# Mutating a minibinder against a 4'-phosphopantetheinyl transferase

The target is a 4'-phosphopantetheinyl transferase superfamily protein from Fontibacillus, or possibly one domain of it.

Target sequence: MLVGTSSLTFVEQLPDTIELQHYHFSVQDTSKGIKKSKFRDQFRNVLDLDYARTDHVQHSRSYCGNEAIQITSSTYNLGCDFESVDRFINMSTFFTTESEIHNMQRQIRRSESHVLLTAIWGLKESLSKLLKMPLHEFLAARTLKSHDGGWHIANTQQTVHVYVEYRGSNIIVVTYCERK

Starting binder: MKSIKELEEGLKSPKDKELALKKILEVFDIDEEEKESFEGIIDDPEILKGMLKLANEIYERKYG

Predicted structure:
């Protein structure tokens, strides 16, 4: 595979051909023995059934507490991440740099440290899913580079689009590119 | 949670690295179908160390 370089392009809206579904699941434990992992299996079953009813050929999913998102498309490859901004309050920043923080601040027009960290983490997780590459390649800044001109990704020649949306104290990050 | 020295000693053998990854996945609430993205962390000592430190900080905030 030839190594290519591509830019990230942040967009204000998802294309009409990408559908985003947001799920809320009741966590009321009225019976003994319900575990978080078993409860997550129920989430997965719901998402599987919904996906099976579409004519779409691609999906990406992410879970946050008792909520989940699923994005689907027939025209794009997809990645996503769904995170609480509270996760990174007063946390280590080993996975990012000042350049990445500056670029993210400019792109999403937020200045809160924990929001920026969550968006950067979500971007890297979403890219890992989109490009089918190990997450550590993005955390270690080997594949994703940030500089004054923006963000660049090695190992793809297609423009990668980034969409960020807020749902209360949660952030959704979607990455997508054209199917080959 | 474990000291930094204990964390580093826990990262020296393949078994300890697997246990560290399992703990990271639990603290980050990573679902079974999402694990593929994280599997390579075990092969990157600096990232694994950073992830484990972050997981411990999240754990301490939640349960400390």
């Amino acid at each position: 595979m030839l190594v290519g370089t591509s830019s990230l392009t942040f967009v204000e809206q998802l294309p009409d051909t990408i559908e985003l579904q947001h799920y809320h699941f009741s966590v009321q434990d009225t019976s003994k023995g319900i575990k978080k992992s078993k409860f997550r299996d129920q989430f997965r079953n719901v998402l599987d059934l919904d996906y099976a009813r579409t004519d779409h050929v691609q999906h990406s999913r992410s879970y946050c507490g008792n909520e989940a998102i699923q994005i689907t498309s027939s025209t794009y490859n997809l990645g996503c991440d769904f995170e609480s901004v509270d996760r990174f309050i007063n946390m280590s920043t080993f996975f990012t740099t000042e350049s990445e923080i500056h670029n993210m601040q400019r792109q999403i027009r937020r200045s809160e440290s924990h929001v920026l960290l969550t968006a950067i983490w979500g971007l890297k997780e979403s890219l890992s899913k989109l490009l089918k590459m190990p997450l550590h390649e993005f955390l270690a800044a080997r594949t994703l580079k940030s500089h004054d001109g923006g963000w660049h990704i090695a190992n793809t020649q297609q423009t990668v689009h980034v969409y960020v949306e807020y749902r209360g104290s949660n952030i959704i990050v979607v990455t997508y590119c054209e199917r080959k | 949670m474990k000291s930094i020295k204990e964390l580093e000693e826990g990262l020296k053998s393949p078994k300890d690295k697997e246990l560290a990854l399992k703990k990271i996945l639990e603290v980050f609430d990573i679902d079974e179908e999402e694990k593929e993205s994280f599997e390579g962390i075990i092969d990157d000592p600096e990232i694994l160390k950073g992830m484990l430190k972050l997981a411990n900080e999240i754990y301490e905030r939640k349960y400390g």

All structures and mutation effects here are inferred from computer predictions, not measured.

## Round 1: F28→Y + F38→Y

Upon F28→Y + F38→Y, the complex is predicted to form more readily. In binder helix 3, Y38 gives up packing on target W121 but stays against L135 and E125, and now hydrogen-bonds to E125. In helix 2, Y28 still rests on W121 but loses a backbone hydrogen bond to target R87. Pairing a hydroxyl with a carboxylate may help, though neither mutation is tested alone. Both enter the parent sequence, the best design so far.

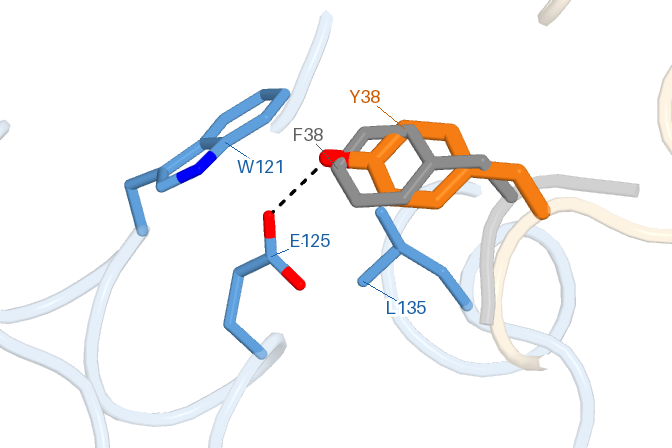
F38→Y, with the old side chain in gray, the new one in orange, and target W121, E125 and L135 in blue. Here and below, any dashes link polar atoms that lie close in one sampled model; the text counts only contacts that most of the models share.

## Round 2: D29→W + I30→K

In the D29→W + I30→K variant, predicted recognition of the target is far poorer than in the parent sequence. Both positions lie in the loop before binder helix 3. Tryptophan replaces D29's salt bridges to target K36 and R40 with packing and a backbone hydrogen bond. K30 gains a salt bridge to target E125, but this apparently cannot offset removing an acid from a basic patch. Neither mutation is kept.

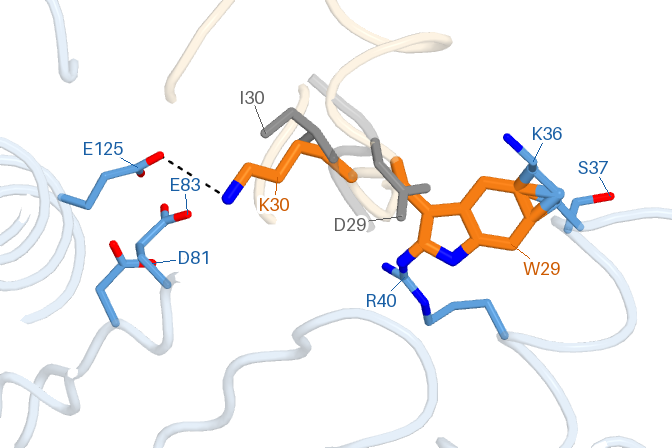
D29→W + I30→K near target K36, R40 and E125.

## Round 3: S37→G + D44→L

For the S37→G + D44→L variant, modelled binding deteriorates. Glycine in binder helix 3 keeps the backbone hydrogen bond to target L135 but has no hydroxyl for S128. In the following loop, L44 still touches target H136 but cannot form the salt bridge to R142. Either polar loss could matter, and the parent sequence stays.

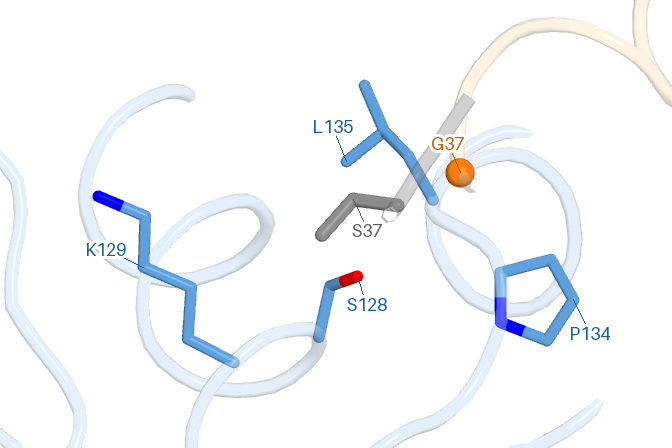
S37→G beside target S128, K129, P134 and L135.

## Round 4: L11→I + I58→M

The L11→I + I58→M variant is expected to bind more strongly than the parent sequence. Binder loop position 11 has no lasting target contact with either residue. In helix 4, the longer, flexible M58 reaches target R87 as well as M91, and binder Y28 regains its backbone hydrogen bond to R87. Methionine is thus the likelier contributor, but both mutations carry forward.

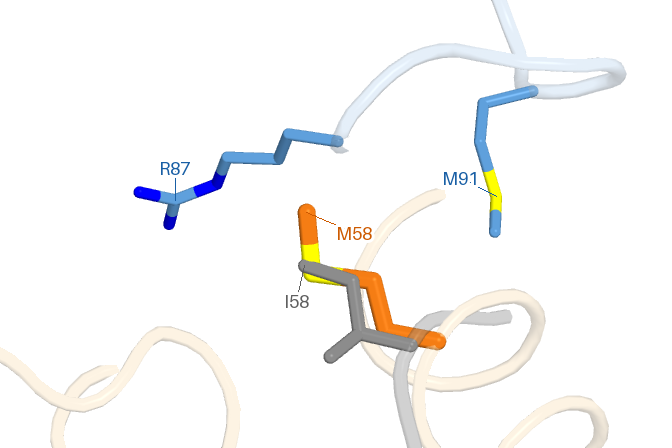
I58→M with target R87 and M91.

## Round 5: Y28→F + E34→D + N56→Y

Y28→F + E34→D + N56→Y, when placed in the parent sequence, leaves predicted binding about where it was. Binder F28 makes the same contacts as tyrosine, suggesting that this hydroxyl is dispensable. In helix 3, D34 keeps the salt bridge to target K129, packs less against it and avoids the like charge of D81. Position 56 in helix 4 stays off the interface. None of these is adopted.

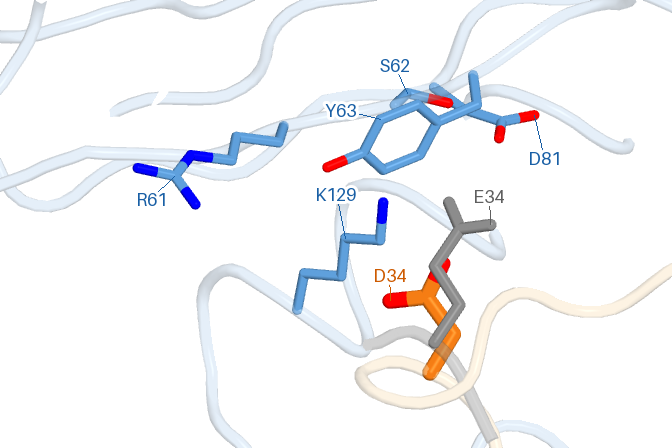
E34→D among target Y63, D81 and K129.

## Round 6: Y38→S + E57→I

Upon Y38→S + E57→I, the modelled complex forms much less readily. Serine seems too short to reach target E125 and L135, so a hydroxyl alone does not replace tyrosine. In binder helix 4, I57 loses glutamate's hydrogen bond to the backbone of target S92 and only grazes M91. Both mutations are discarded.

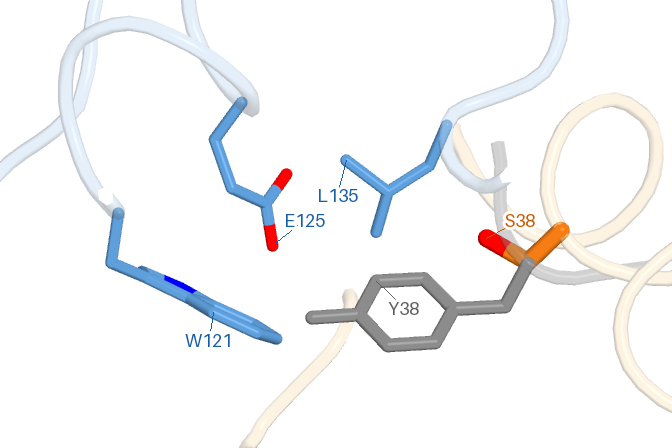
Y38→S with target W121, E125 and L135.

## Round 7: Y38→R + M58→W + R61→F

In the Y38→R + M58→W + R61→F variant, computed recognition falls far below that of the parent sequence. Binder R38 trades its ring's packing on target E125 for a salt bridge, and W58 adds contacts with R87 and F88. However, F61 in helix 4 cannot donate arginine's hydrogen bonds to the target backbone at D86 and I89. That loss may outweigh the new contacts, and the set is dropped.

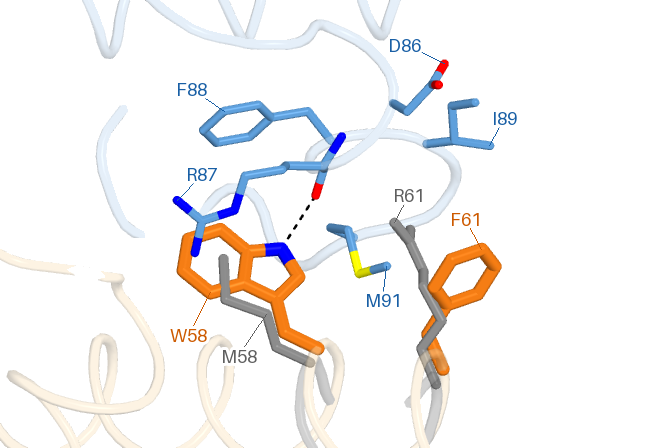
M58→W + R61→F against target D86, R87, F88, I89 and M91.

## Round 8: I30→Y + S37→D

For the I30→Y + S37→D variant, predicted binding deteriorates sharply. Binder Y30 gains hydrogen bonds to target R87 and E125, where isoleucine had no steady contact. D37, however, loses the backbone hydrogen bond to target L135. A carboxylate may be hard to accommodate where the two backbones meet. The parent sequence is unchanged.

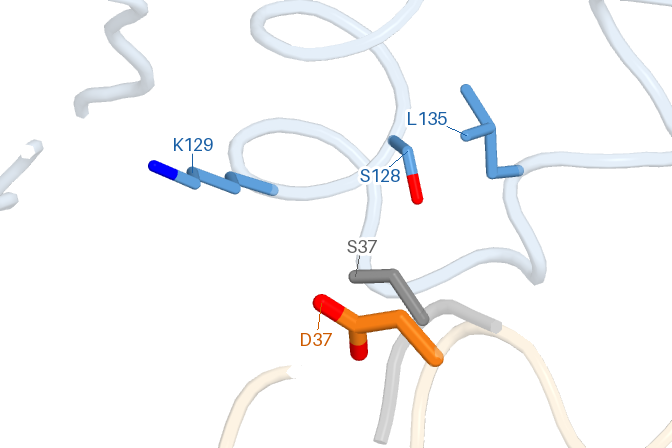
S37→D near target S128, K129 and L135.

## Round 9: I41→N + M58→Y

The I41→N + M58→Y variant will presumably bind far more weakly than the parent sequence. Binder I41, in helix 3, only brushes target H136, while M58 lies against R87 and M91. The variant cannot be placed reliably on the target, so contacts offer no explanation. Neither mutation is retained.

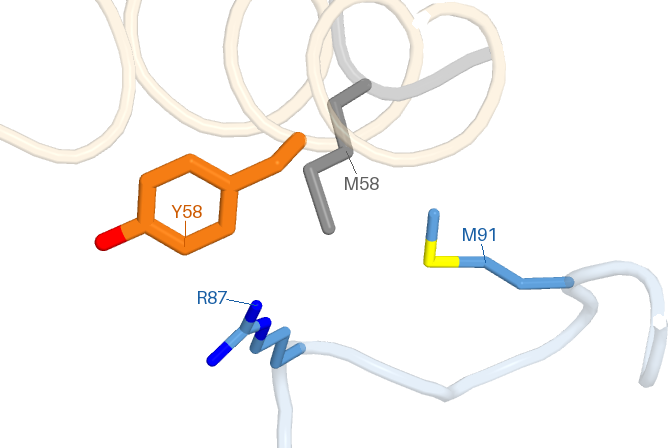
M58→Y with target R87 and M91.

## Round 10: Y38→H + L54→V

Y38→H + L54→V shifts predicted binding unfavorably. Binder H38 still hydrogen-bonds to target E125 but no longer packs against it. In helix 4, V54 keeps target F88 and F94 but exchanges M91 for S92. The smaller side chains probably fill their sites less well, and both are set aside.

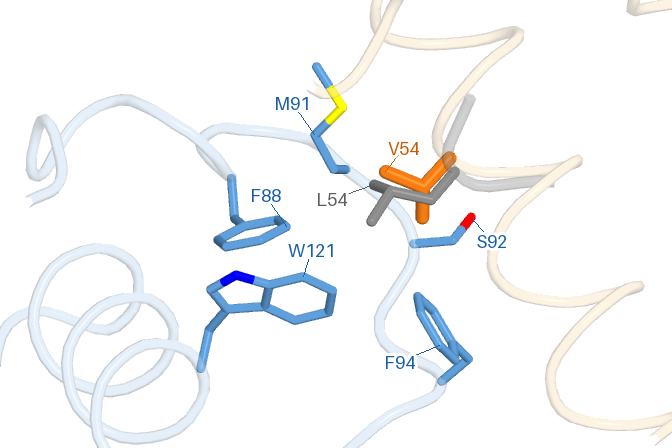
L54→V among target F88, M91, S92 and F94.

## Round 11: S37→D + D44→I

Upon S37→D + D44→I, the complex is expected to form far less readily. Binder D37 again loses the backbone hydrogen bond to target L135, and I44 touches H136 without a salt bridge to R142. The repeated pattern suggests that aspartate is unsuitable at 37 and useful at 44. The parent sequence stands.

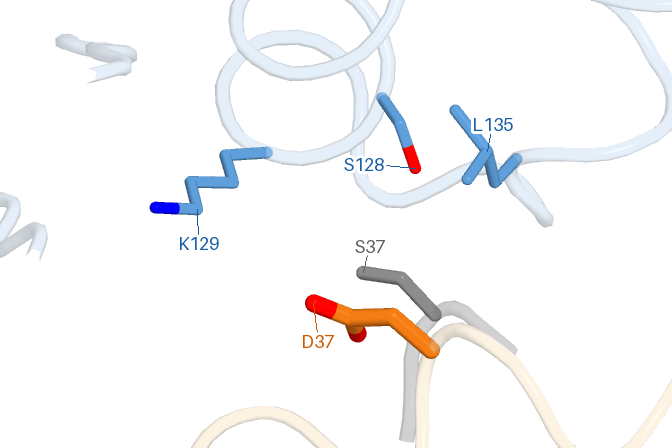
S37→D beside target S128, K129 and L135.

## Round 12: D31→F + E33→L + E34→W

In the D31→F + E33→L + E34→W variant, modelled recognition is much poorer than in the parent sequence. These binder acids, in the loop and helix 3, form salt bridges with target R44, R61 and K129, respectively. Removing them together plausibly destroys the charge match, but no dependable binding arrangement emerges to show this. The mutations are not kept.

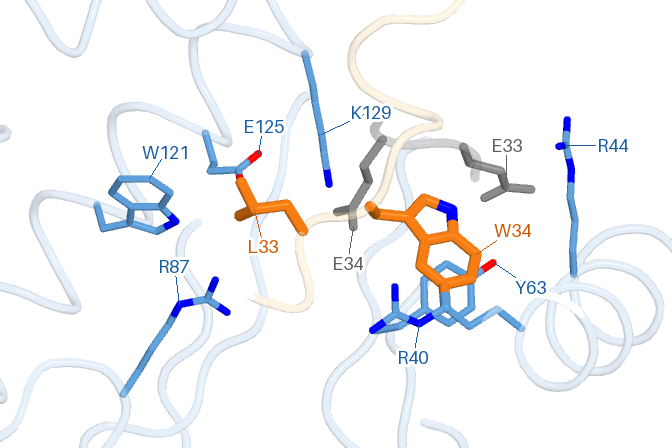
E33→L + E34→W near target R44, Y63 and K129.

## Round 13: I4→L + D31→Y + E33→D

For the I4→L + D31→Y + E33→D variant, predicted binding improves. Binder Y31 gives up the salt bridge to target R44 but packs on R40 and F43 as well as Y63. D33 preserves glutamate's contacts, including the salt bridge to target R61 and the hydrogen bond to Y63. Position 4 in helix 1 is off the interface. Unlike round 12, this puts a ring at 31 while retaining the neighboring acids, which may explain the gain. All three mutations join the parent sequence.

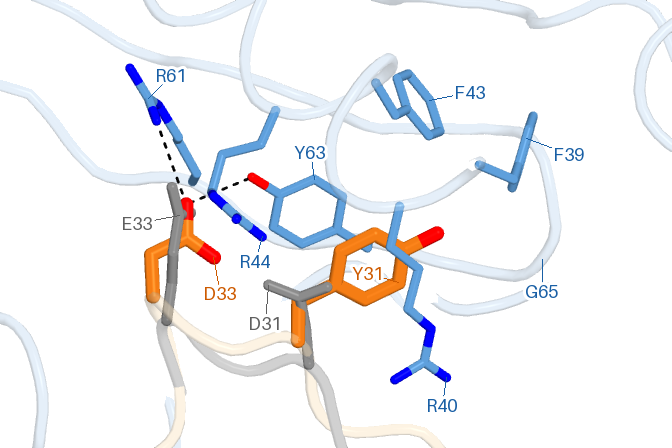
D31→Y + E33→D with target R40, F43, R44, R61 and Y63.

## Round 14: Y31→A + G40→S + M58→K

The Y31→A + G40→S + M58→K variant is expected to bind far more weakly than the parent sequence. Alanine removes the binder's ring from target R40, F43 and Y63. Serine adds bulk in helix 3, where G40's backbone hydrogen-bonds to target H136, and lysine brings positive charge toward target R87. Each could hurt, but the variant's placement is too uncertain to tell. None is carried forward.

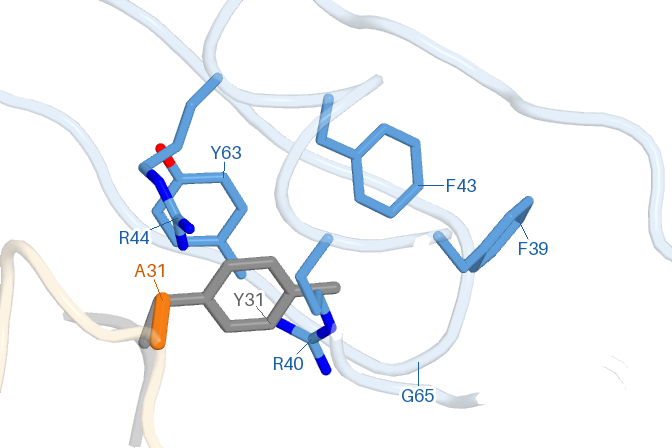
Y31→A with target R40, F43 and Y63.

## Round 15: I30→S + I47→L

I30→S + I47→L, when placed in the parent sequence, lowers predicted binding. Binder S30 hydrogen-bonds to target E125, while the backbone bond to R40 disappears. In helix 4, L47 adds target F94 to its contacts with H136, L139 and A140. The binder also shifts, pulling Y31 off its packing site, which may cost more than the new contacts provide. Both mutations are dropped.

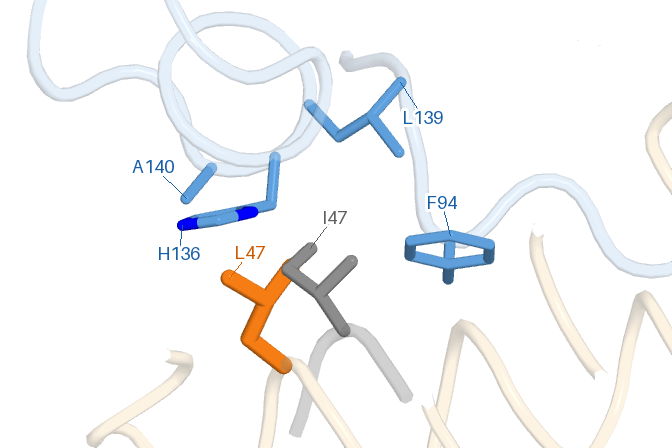
I47→L against target F94, H136, L139 and A140.

## Round 16: D29→N + R61→I

Upon D29→N + R61→I, the modelled complex forms less readily. Neutral binder N29 hydrogen-bonds to target R40 but loses the salt bridges to K36 and R40. Binder I61 still packs on target M91 but cannot bond to the backbone at D86, R87 and I89. These losses echo rounds 2 and 7, suggesting that the charged side chains matter. The parent sequence stays.

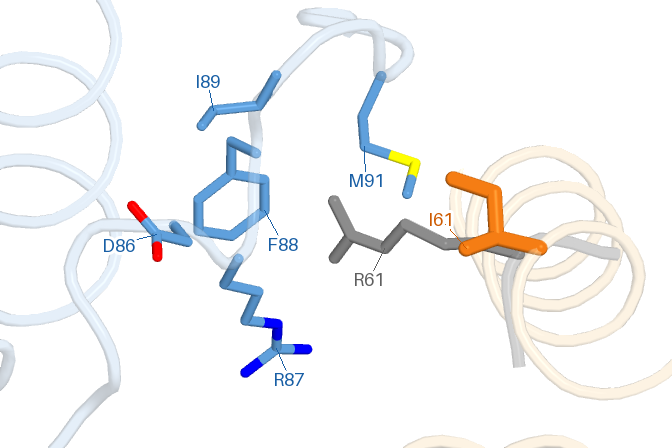
R61→I beside target D86, R87, I89 and M91.

## Round 17: Y31→D + D33→E + G40→P

In the Y31→D + D33→E + G40→P variant, predicted recognition is poorer than in the parent sequence. Binder D31 loses target F43, and E33 loses Y63. P40 touches target P134, but the backbone hydrogen bond to H136 is gone, consistent with proline lacking an amide hydrogen. The reversions and the proline cannot be judged separately, and none is kept.

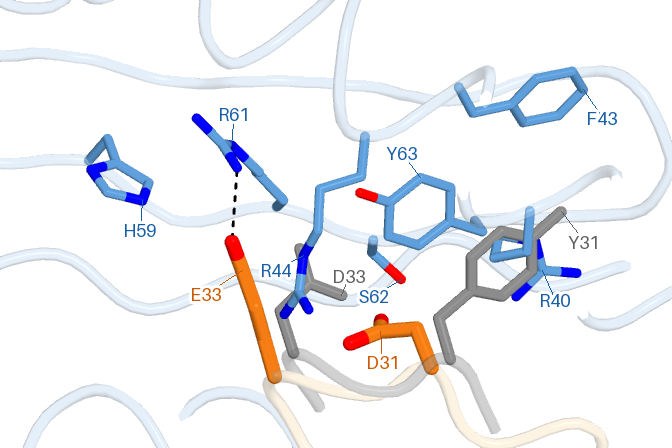
Y31→D + D33→E among target R40, F43, R44, R61 and Y63.

## The final design

The best design comes from round 13 and carries I4→L + L11→I + F28→Y + D31→Y + E33→D + F38→Y + I58→M. It is predicted to bind far better than the starting binder, with a confidently modelled interface.

Final binder: MKSLKELEEGIKSPKDKELALKKILEVYDIYEDEKESYEGIIDDPEILKGMLKLANEMYERKYG

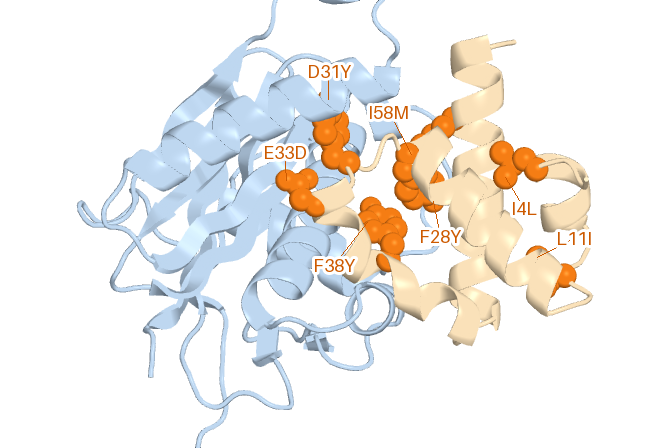
The final complex, with the target in pale blue, the binder in pale orange and side chains that differ from the start as orange spheres.

## What this target wants from a binder

Because mutations came in groups, these preferences are inferences. The predictions favor acids at binder positions 29, 33, 34 and 44, facing target K36/R40, R61, K129 and R142, respectively. They also favor arginine at binder position 61, donating hydrogen bonds to the target backbone around D86 to I89.

For packing, they favor tyrosine at binder position 31 against target R40, F43 and Y63, and at 38 against E125 and L135. Either phenylalanine or tyrosine at 28 appears to suit target W121. Along binder helix 4, I47, M51, L54 and M58 cover a largely nonpolar surface, with E57 bonding to target S92.

Where the binder's backbone meets target L135 and H136, the predictions favor keeping small S37 and G40. They argue against aspartate at 37, smaller side chains at 38, and hydrophobic replacements for the charged anchors at 29, 44 and 61, even when the variant gains other contacts.